User: What is the target, and where does the binder sit?

Reply: The target is LptE, a lipopolysaccharide-assembly lipoprotein from Gammaproteobacteria. The site combines a charged helical face with neighbouring loops and a strand. All structures and binding changes here are computed, and none is confirmed by measurement.

User: The target sequence is MKFKLFSLLLVSSLITACGFKLKGQYYLPDSLKSIYVTSDKRFSPLRTQLEKRLRQNQVIILDSLSDNKAQLNVLPESFQRRTLSLFPNGQIAEYELIYIASYQVLLPNKKPQRYTVELSREFQDDPNNALAKDRERALILSELRVIASDRILSQLIMIK

The starting minibinder is SFARVLEILRQYFEQYKDDEEVAQMALARILMLRRIAEREGADEEVLRRIEAAIRRALEVLGLDYDEADDYADAFELDEEEQYRIYRQLERAAQ

Structure prediction before any mutation:
């Protein structure tokens, strides 16, 4: 019995190792394993980040539209703010940075479907350090685009 | 004044021109300054200096002039926020 129990544990660990070799392509529907990616804006940091995430998941990014392939169109980003508090002098002290990423998926023989991702961060302003705070906003926006592209990938996996 | 804010932004760009993300943000803020200065009727000499700074930044970043608006859009703030940042920079310039 001891020898058979050891063999079972060994076989079990091998099964786990084999499963990990296939995960990138395993999670996407066949219709999304190759995709034509476009954007309304010529310079789209969101599209750039999304293409990176798609390639990391073994998606083939096509150079041209094909009738039998999906298309993903990255729509213009929206970057909004909502005041949370004021300094005693009436200047804005805190606000919510609201990032909205929008995209369309066109599957063969289906109507285009539009999707959104909404993310936000609280932001503490400092009027005496305008450039440093502006740099901080740019870094937050870059982070939100990374999160948004992960969310978009998750939404794509769920599309039938 | 627009000229003092421009000098702050120009020096910031030159200080960080080897950091692509910071340099791109600085270009976007010089483009913001141009929009505000044009709307508020700044004199032609100031507008020429702003334009020169934009062209210098595009050259360093390897961008064509017609790509400038696409860059501004990627860092775009609403009009109220743009003026707020401008006022903060203007106060710092005094």
């Amino acid at each position: 019995m001891k020898f058979k129990l050891f063999s079972l544990l060994l076989v079990s660990s091998l099964i786990t190792a084999c499963g990990f070799k296939l995960k990138g392509q395993y999670y996407l529907p066949d219709s999304l394993k190759s995709i034509y990616v476009t954007s309304d804006k010529r310079f789209s940091p969101l599209r750039t980040q999304l293409e990176k995430r798609l390639r990391q998941n073994q998606v083939i990014i096509l150079d041209s539209l094909s009738d039998n392939k999906a298309q993903l169109n990255v729509l213009p980003e929206s970057f909004q703010r909502r005041t949370l508090s004021l300094f005693p002098n009436g200047q804005i002290a805190e606000y919510e940075l609201i990032y909205i990423a929008s995209y369309q998926v066109l599957l063969p023989n289906k109507k285009p479907q539009r999707y959104t991702v909404e993310l936000s961060r609280e932001f503490q302003d400092d009027p005496n350090n305008a450039l440093a705070k502006d740099r901080e906003r740019a870094l937050i926006l870059s982070e939100l685009r990374v999160i948004a592209s992960d969310r978009i990938l998750s939404q794509l996996i769920m599309i039938k | 004044s627009f000229a003092r804010v421009l000098e702050i932004l120009r020096q910031y760009f030159e200080q960080y021109k080897d950091d692509e993300e910071v340099a791109q943000m600085a270009l976007a803020r010089i483009l913001m300054l141009r929009r505000i200065a044009e709307r508020e009727g700044a004199d032609e000499e100031v507008l020429r200096r702003i334009e020169a700074a934009i062209r210098r930044a595009l050259e360093v970043l390897g961008l064509d002039y017609d790509e400038a608006d696409d860059y501004a859009d990627a860092f775009e703030l609403d009009e109220e926020e743009q003026y707020r940042i401008y006022r903060q920079l203007e106060r710092a310039a005094q």

Describe the change in predicted affinity from the binder substitutions Leu9→Met and Met25→Gly.

Reply: Predicted affinity falls sharply, and the model finds no reliable bound arrangement. Binder Leu9 only grazes target Leu131, but Met25 rests against target Asp134, Arg135 and Ala138. Glycine removes that side chain and may loosen the binder's second helix, though the trial cannot separate the two substitutions. The starting design remains the parent sequence.

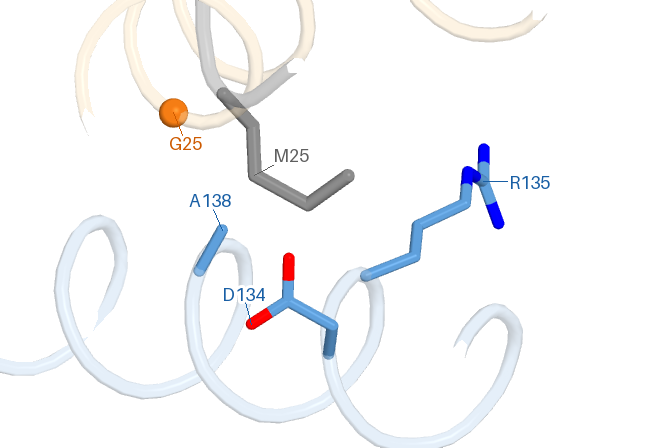
Binder Met25→Gly near target Asp134, Arg135 and Ala138, with old side chains gray, new ones orange and target residues blue. Dashes in these pictures mark polar contacts in a single prediction; the discussion ignores those that don't recur across predictions.

User: Tyr12→His and Ala92→Gln: good or bad for binding?

Reply: Good, with a large predicted gain. In the first helix, Tyr12 contacts only target Leu131, whereas His12 also hydrogen-bonds to target Arg135. Gln92, near the binder's end, merely brushes target Asn128. The binder shifts, and its Tyr16 also bonds to Arg135. This paired grip plausibly helps, although neither substitution is tested alone. Both enter the parent sequence.

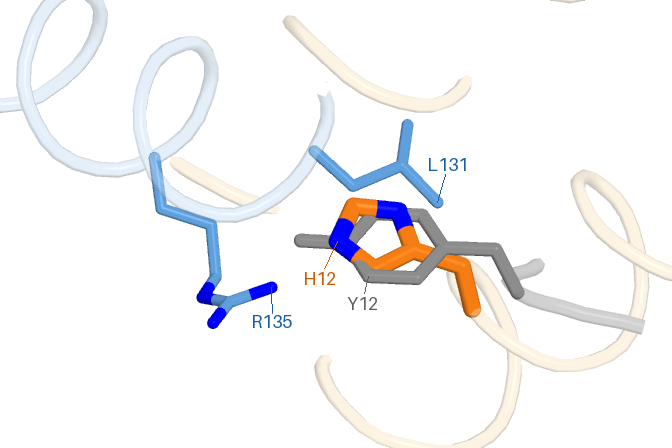
Binder Tyr12→His beside target Leu131 and Arg135.

User: Any binding penalty from Tyr16→His and Glu76→Gly?

Reply: Yes, a predicted penalty. Binder Tyr16 bonds to target Arg135, but the shorter histidine makes no lasting contact, and His12's bond goes too. In a binder loop, glycine gives up Glu76's salt bridge to target Arg81 and most of its packing along that strand. Either loss could matter, and the parent sequence stays.

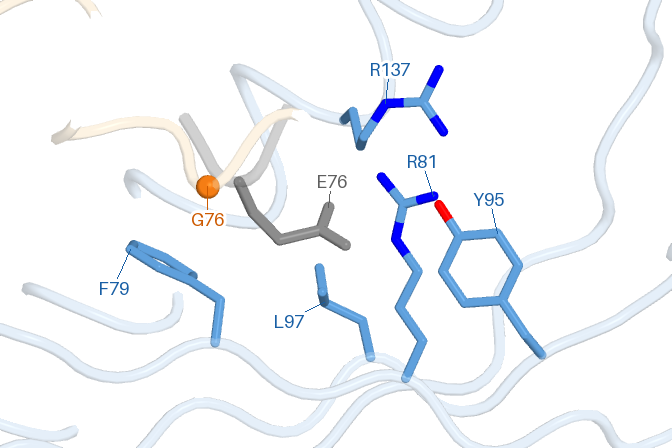
Binder Glu76→Gly with target Phe79, Arg81, Tyr95, Leu97 and Arg137.

User: What happens to predicted affinity with Glu21→Ser, Arg29→Leu, Asp73→Trp and Ala74→Trp?

Reply: It drops steeply. Binder Ser21 touches target Ala138 instead of Ser142, while Leu29 and Trp73 forfeit salt bridges to target Asp134 and Lys41. Trp73 finds target Phe79 and Arg137, but Trp74 loses alanine's seat on target Phe43 and Pro45. The binder moves, perhaps to accommodate the rings. Nothing carries forward.

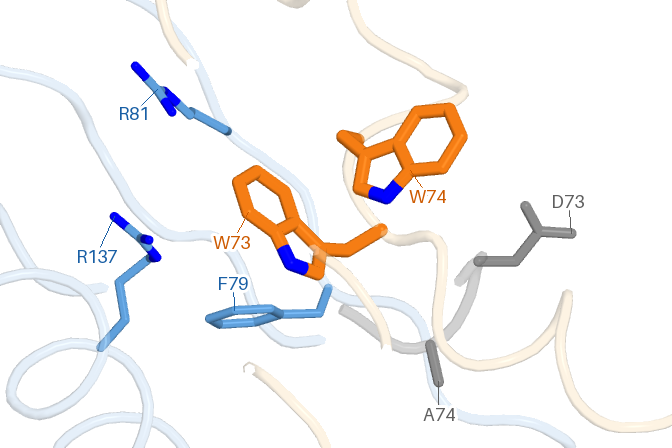
Binder Ala74→Trp and Asp73→Trp with target Phe79, Arg81 and Arg137, the old binder overlaid on the new pose.

User: Are Met25→Tyr, Leu63→Tyr, Ala74→Tyr and Glu76→Ala a good idea?

Reply: No, modelled binding is much weaker. Binder Tyr25 adds contact with target Leu141, Tyr63 stays on target Phe43, and Tyr74 hydrogen-bonds to target Glu77 and Arg145. However, Ala76 lets go of target Arg81, and His12 loses its bond to target Arg135. The extra packing apparently cannot compensate, so the parent sequence stands.

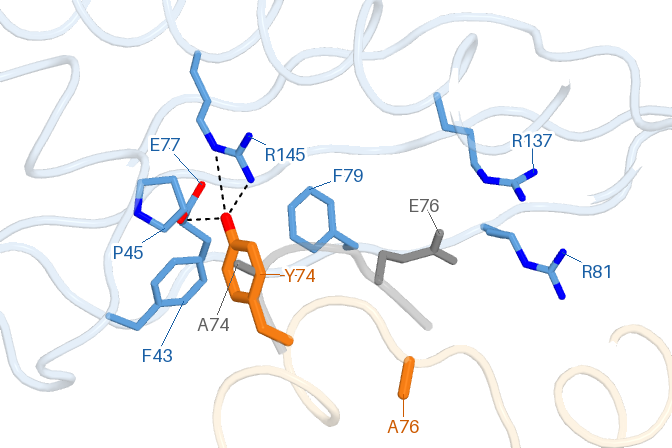
Binder Ala74→Tyr and Glu76→Ala with target residues including Phe43, Glu77, Arg81 and Arg145.

User: Is there a cost to Arg29→Gln and Ala74→Phe?

Reply: A heavy predicted cost, with no dependable model of the complex. Glutamine lacks the charge that pairs binder Arg29 with target Asp134. Phenylalanine may crowd the spot where Ala74, in the fourth helix, meets target Phe43 and Pro45. Both explanations are inferences, and neither substitution is kept.

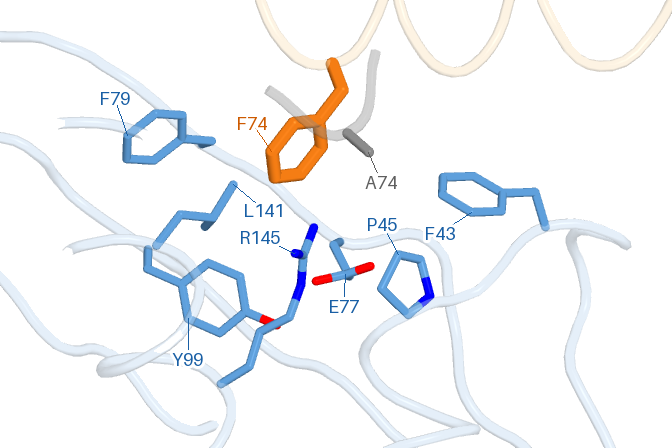
Binder Ala74→Phe with target residues including Phe43, Pro45, Phe79 and Arg145.

User: How does predicted affinity respond to Gln24→Ile and Arg84→Tyr?

Reply: It falls a long way. Binder Ile24 loses glutamine's faint contact with target Phe43. In the fifth helix, Tyr84 replaces a salt bridge to target Asp125 with a hydrogen bond and leans on target Ile92. The binder repositions, which may matter more than either local change. The parent sequence is unchanged.

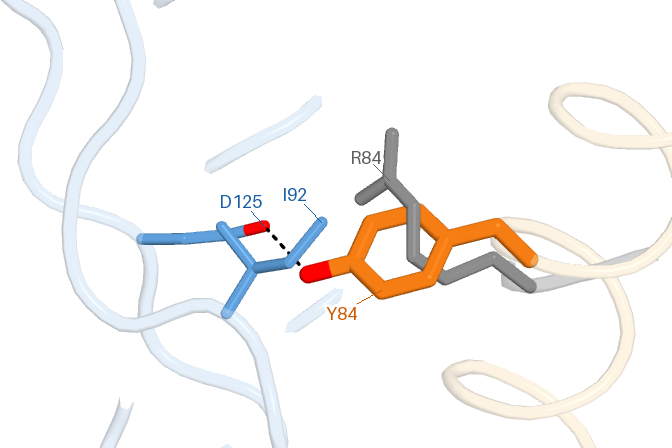
Binder Arg84→Tyr with target Ile92 and Asp125, the old binder overlaid on the new pose.

User: Do Asp19→Asn, Glu21→Asp, Ala74→Ser and Phe75→Leu help or hurt?

Reply: They help, and predicted affinity rises. Binder Asn19 skims target Leu139, and Asp21 adds a hydrogen bond to target Ser142, which glutamate only rested against. Ser74 and Leu75 touch the target more lightly than their predecessors, while binder Tyr71 gains a bond to target Arg145. The new bonds may explain the gain, but no substitution can be singled out. All four join the parent sequence.

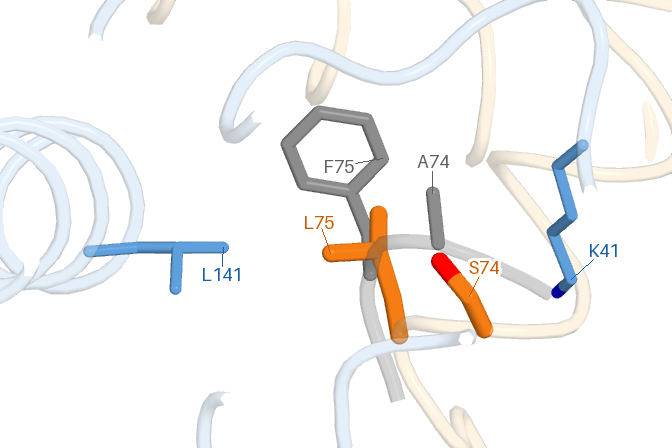
Binder Ala74→Ser and Phe75→Leu with target Lys41 and Leu141, the old binder overlaid on the new pose.

User: Any penalty from Asn19→Leu and Asp64→Tyr?

Reply: None predicted, and no bonus either. Binder Leu19 loses a marginal contact with target Leu139. Loop residue Tyr64 lies against target Arg42 where aspartate forms a salt bridge. That packing, or a new bridge from binder Asp21 to target Arg145, may offset the loss. The parent sequence stays.

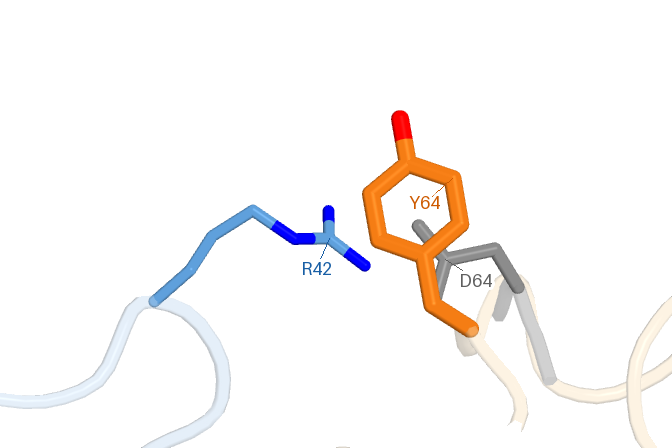
Binder Asp64→Tyr beside target Arg42.

User: Describe the predicted effect of Met25→Lys, Glu67→Arg, Glu76→His and Ile85→Val.

Reply: Predicted affinity plunges. Binder Lys25 pairs with target Asp134 but sits near positive Arg137, and Arg67 turns attraction to target Arg42 into likely repulsion. His76 bonds to target Glu77, and Val85 stays on target Ala130. Both hydrogen bonds to target Arg135 disappear. Added positive charge probably suits this arginine-rich surface poorly, and the set is dropped.

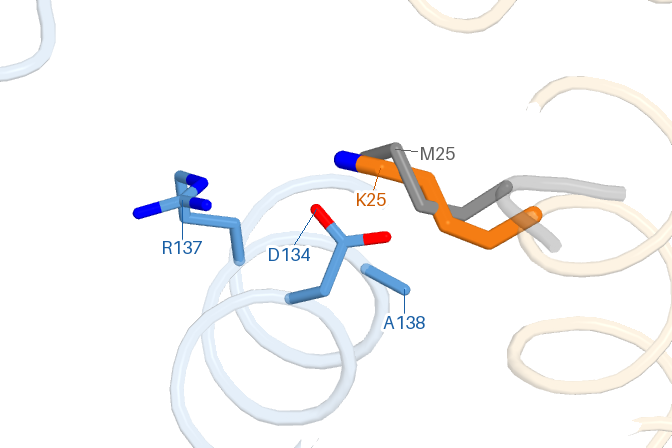
Binder Met25→Lys with target Asp134, Arg137 and Ala138.

User: His12→Tyr, Tyr16→Phe, Glu76→Asp and Gln88→Glu: good or bad?

Reply: Bad, with a large predicted drop. Binder Tyr12 and Phe16 keep some packing, but neither hydrogen-bonds to target Arg135. Glu88 lacks the amide hydrogens that glutamine can donate to the backbone of target Asn128 and Ala130. Asp76 gains a backbone-mediated bond with target Arg81, apparently too little in exchange. None is retained.

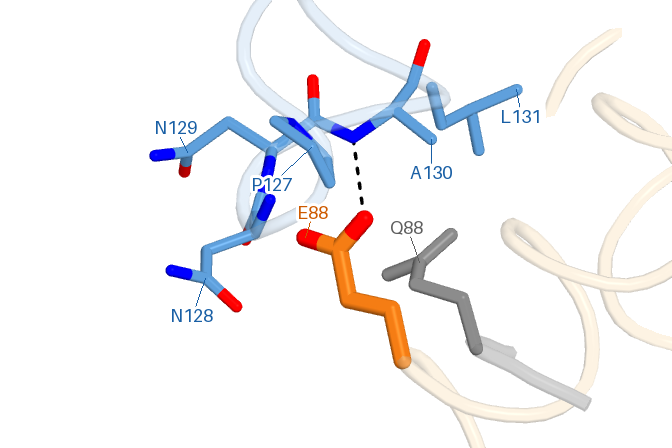
Binder Gln88→Glu with target Pro127, Asn128, Asn129, Ala130 and Leu131.

User: Does binding pay a price for Glu67→Phe and Arg84→Tyr?

Reply: Yes, it is predicted to weaken. Binder Phe67 still touches target Arg42 but loses the salt bridge and its contact with target Phe43. Arg84 has no stable partner in this parent sequence, while Tyr84 reaches target Arg81, Ile92 and Asp125. Those gains seem insufficient, especially as His12's bond to target Arg135 also goes. Neither is kept.

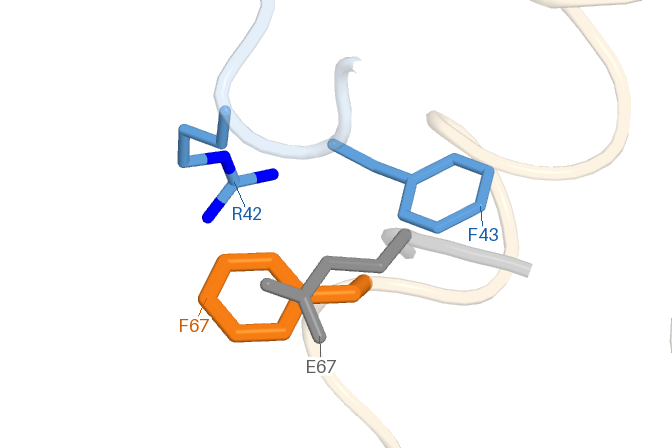
Binder Glu67→Phe with target Arg42 and Phe43.

User: Where does predicted affinity go with His12→Tyr and Asp21→Glu?

Reply: It goes down. Binder Glu21 keeps the hydrogen bond to target Ser142 and adds contact with Ala138. Tyr12 bonds to the backbone of target Leu131 but abandons Arg135. That makes position 12 the likelier cause, though it is not isolated. The parent sequence holds.

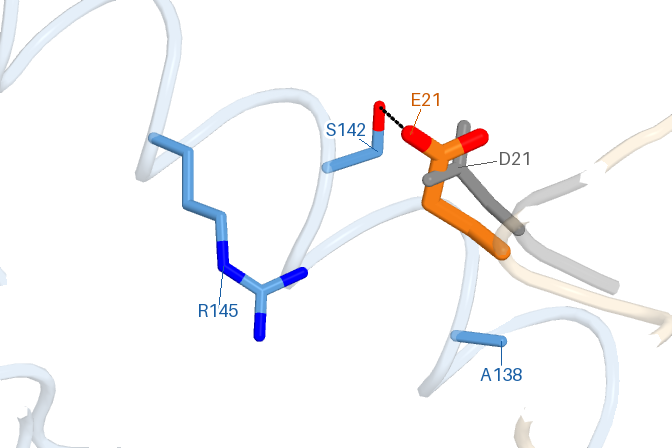
Binder Asp21→Glu with target Ala138, Ser142 and Arg145.

User: Are Tyr16→Glu, Met25→Gln, Leu63→Arg and Asp70→Gln helpful or harmful?

Reply: Harmful, as predicted binding drops. Binder Glu16 forms a salt bridge with target Arg135, but His12 loses hold of that arginine. Gln25 and Arg63 keep their predecessors' contacts with more polar side chains, and neutral Gln70 gives up a bridge to target Lys41. The new charge pair seems not to cover the losses, so nothing carries forward.

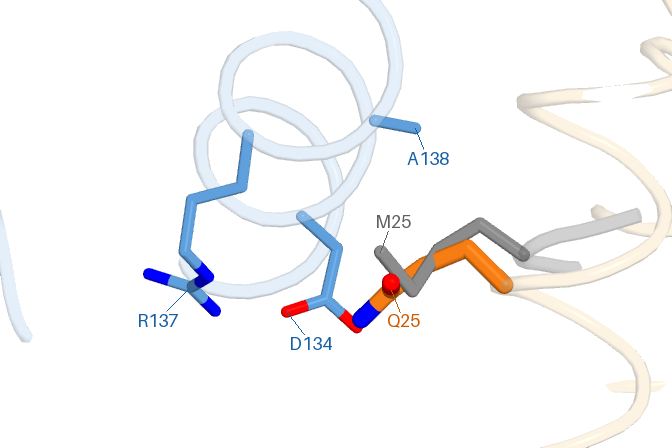
Binder Met25→Gln with target Asp134, Arg137 and Ala138.

User: Any penalty from Arg29→Lys and Leu77→Ile?

Reply: Yes, modelled affinity declines. Binder Lys29 keeps the salt bridge to target Asp134 but packs against Leu131 instead. Ile77, like leucine, hardly meets target Arg81. Binder His12 and Asp21 lose their hydrogen bonds to target Arg135 and Ser142, suggesting that even conservative substitutions can disturb neighbours. The parent sequence stays.

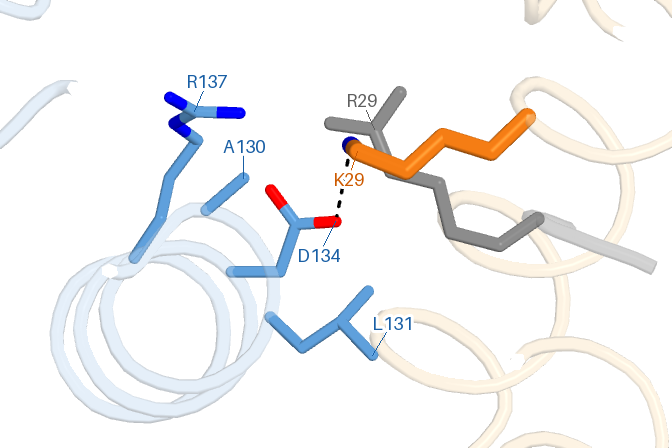
Binder Arg29→Lys with target Ala130, Leu131, Asp134 and Arg137.

User: Describe the predicted change from Tyr16→Gln, Gln24→Leu, Asp64→Trp and Ser74→Val.

Reply: Predicted affinity falls markedly. Binder Gln16 still touches target Arg135, but neither it nor His12 bonds to it. Leu24 stays on target Phe43, Trp64 trades a salt bridge with target Arg42 for packing, and Val74 settles against target Phe79. Lost polar contacts probably outweigh the added hydrophobic surface, and the set is discarded.

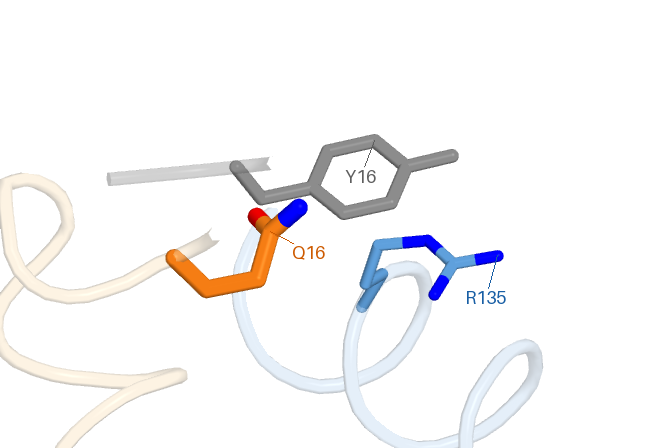
Binder Tyr16→Gln beside target Arg135.

User: Which design comes out best overall?

Reply: The one carrying Tyr12→His, Asp19→Asn, Glu21→Asp, Ala74→Ser, Phe75→Leu and Ala92→Gln. It has a confidently modelled interface and much stronger predicted binding than the start.

Its sequence is SFARVLEILRQHFEQYKDNEDVAQMALARILMLRRIAEREGADEEVLRRIEAAIRRALEVLGLDYDEADDYADSLELDEEEQYRIYRQLERQAQ

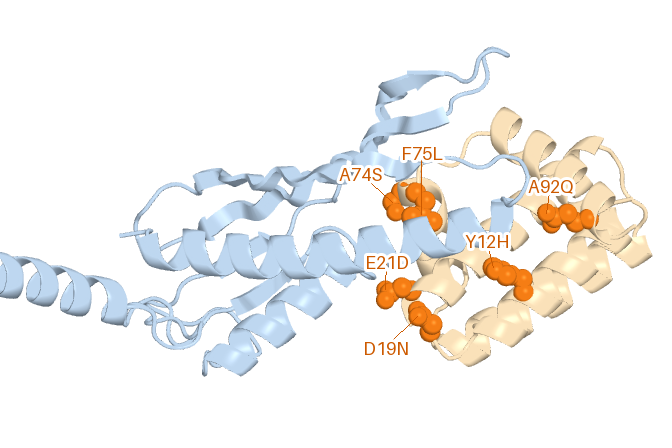
The whole final complex, with the target pale blue, the binder pale orange and side chains that differ from the start as orange spheres.

User: What does this target want from a binder?

Reply: Since every trial combines substitutions, the lessons are inferences. Along the target helix, the predictions favor binder His12 and Tyr16 hydrogen-bonding to Arg135, Met25 covering Asp134 and Ala138, Arg29 pairing with Asp134, and Asp21 bonding to Ser142. Binder Leu9 and Leu89 supply hydrophobic contact with target Leu131.

Elsewhere, they favor acidic binder residues facing the target's positive charges: Glu67 at Arg42, Asp70 at Lys41, and Glu81 at Arg81 and Arg137. Binder Asp64 also pairs with Arg42 but appears more replaceable. Binder Tyr71 covers target Phe43 and Pro45 while bonding to Arg145, and Gln88 offers an amide to the target backbone at Asn128 and Ala130.

The predictions favor keeping binder position 74 small, and avoiding glycine at 25, tyrosine at 84, new positive charge near the target's arginines, and substitutions that cost the hydrogen bonds to Arg135.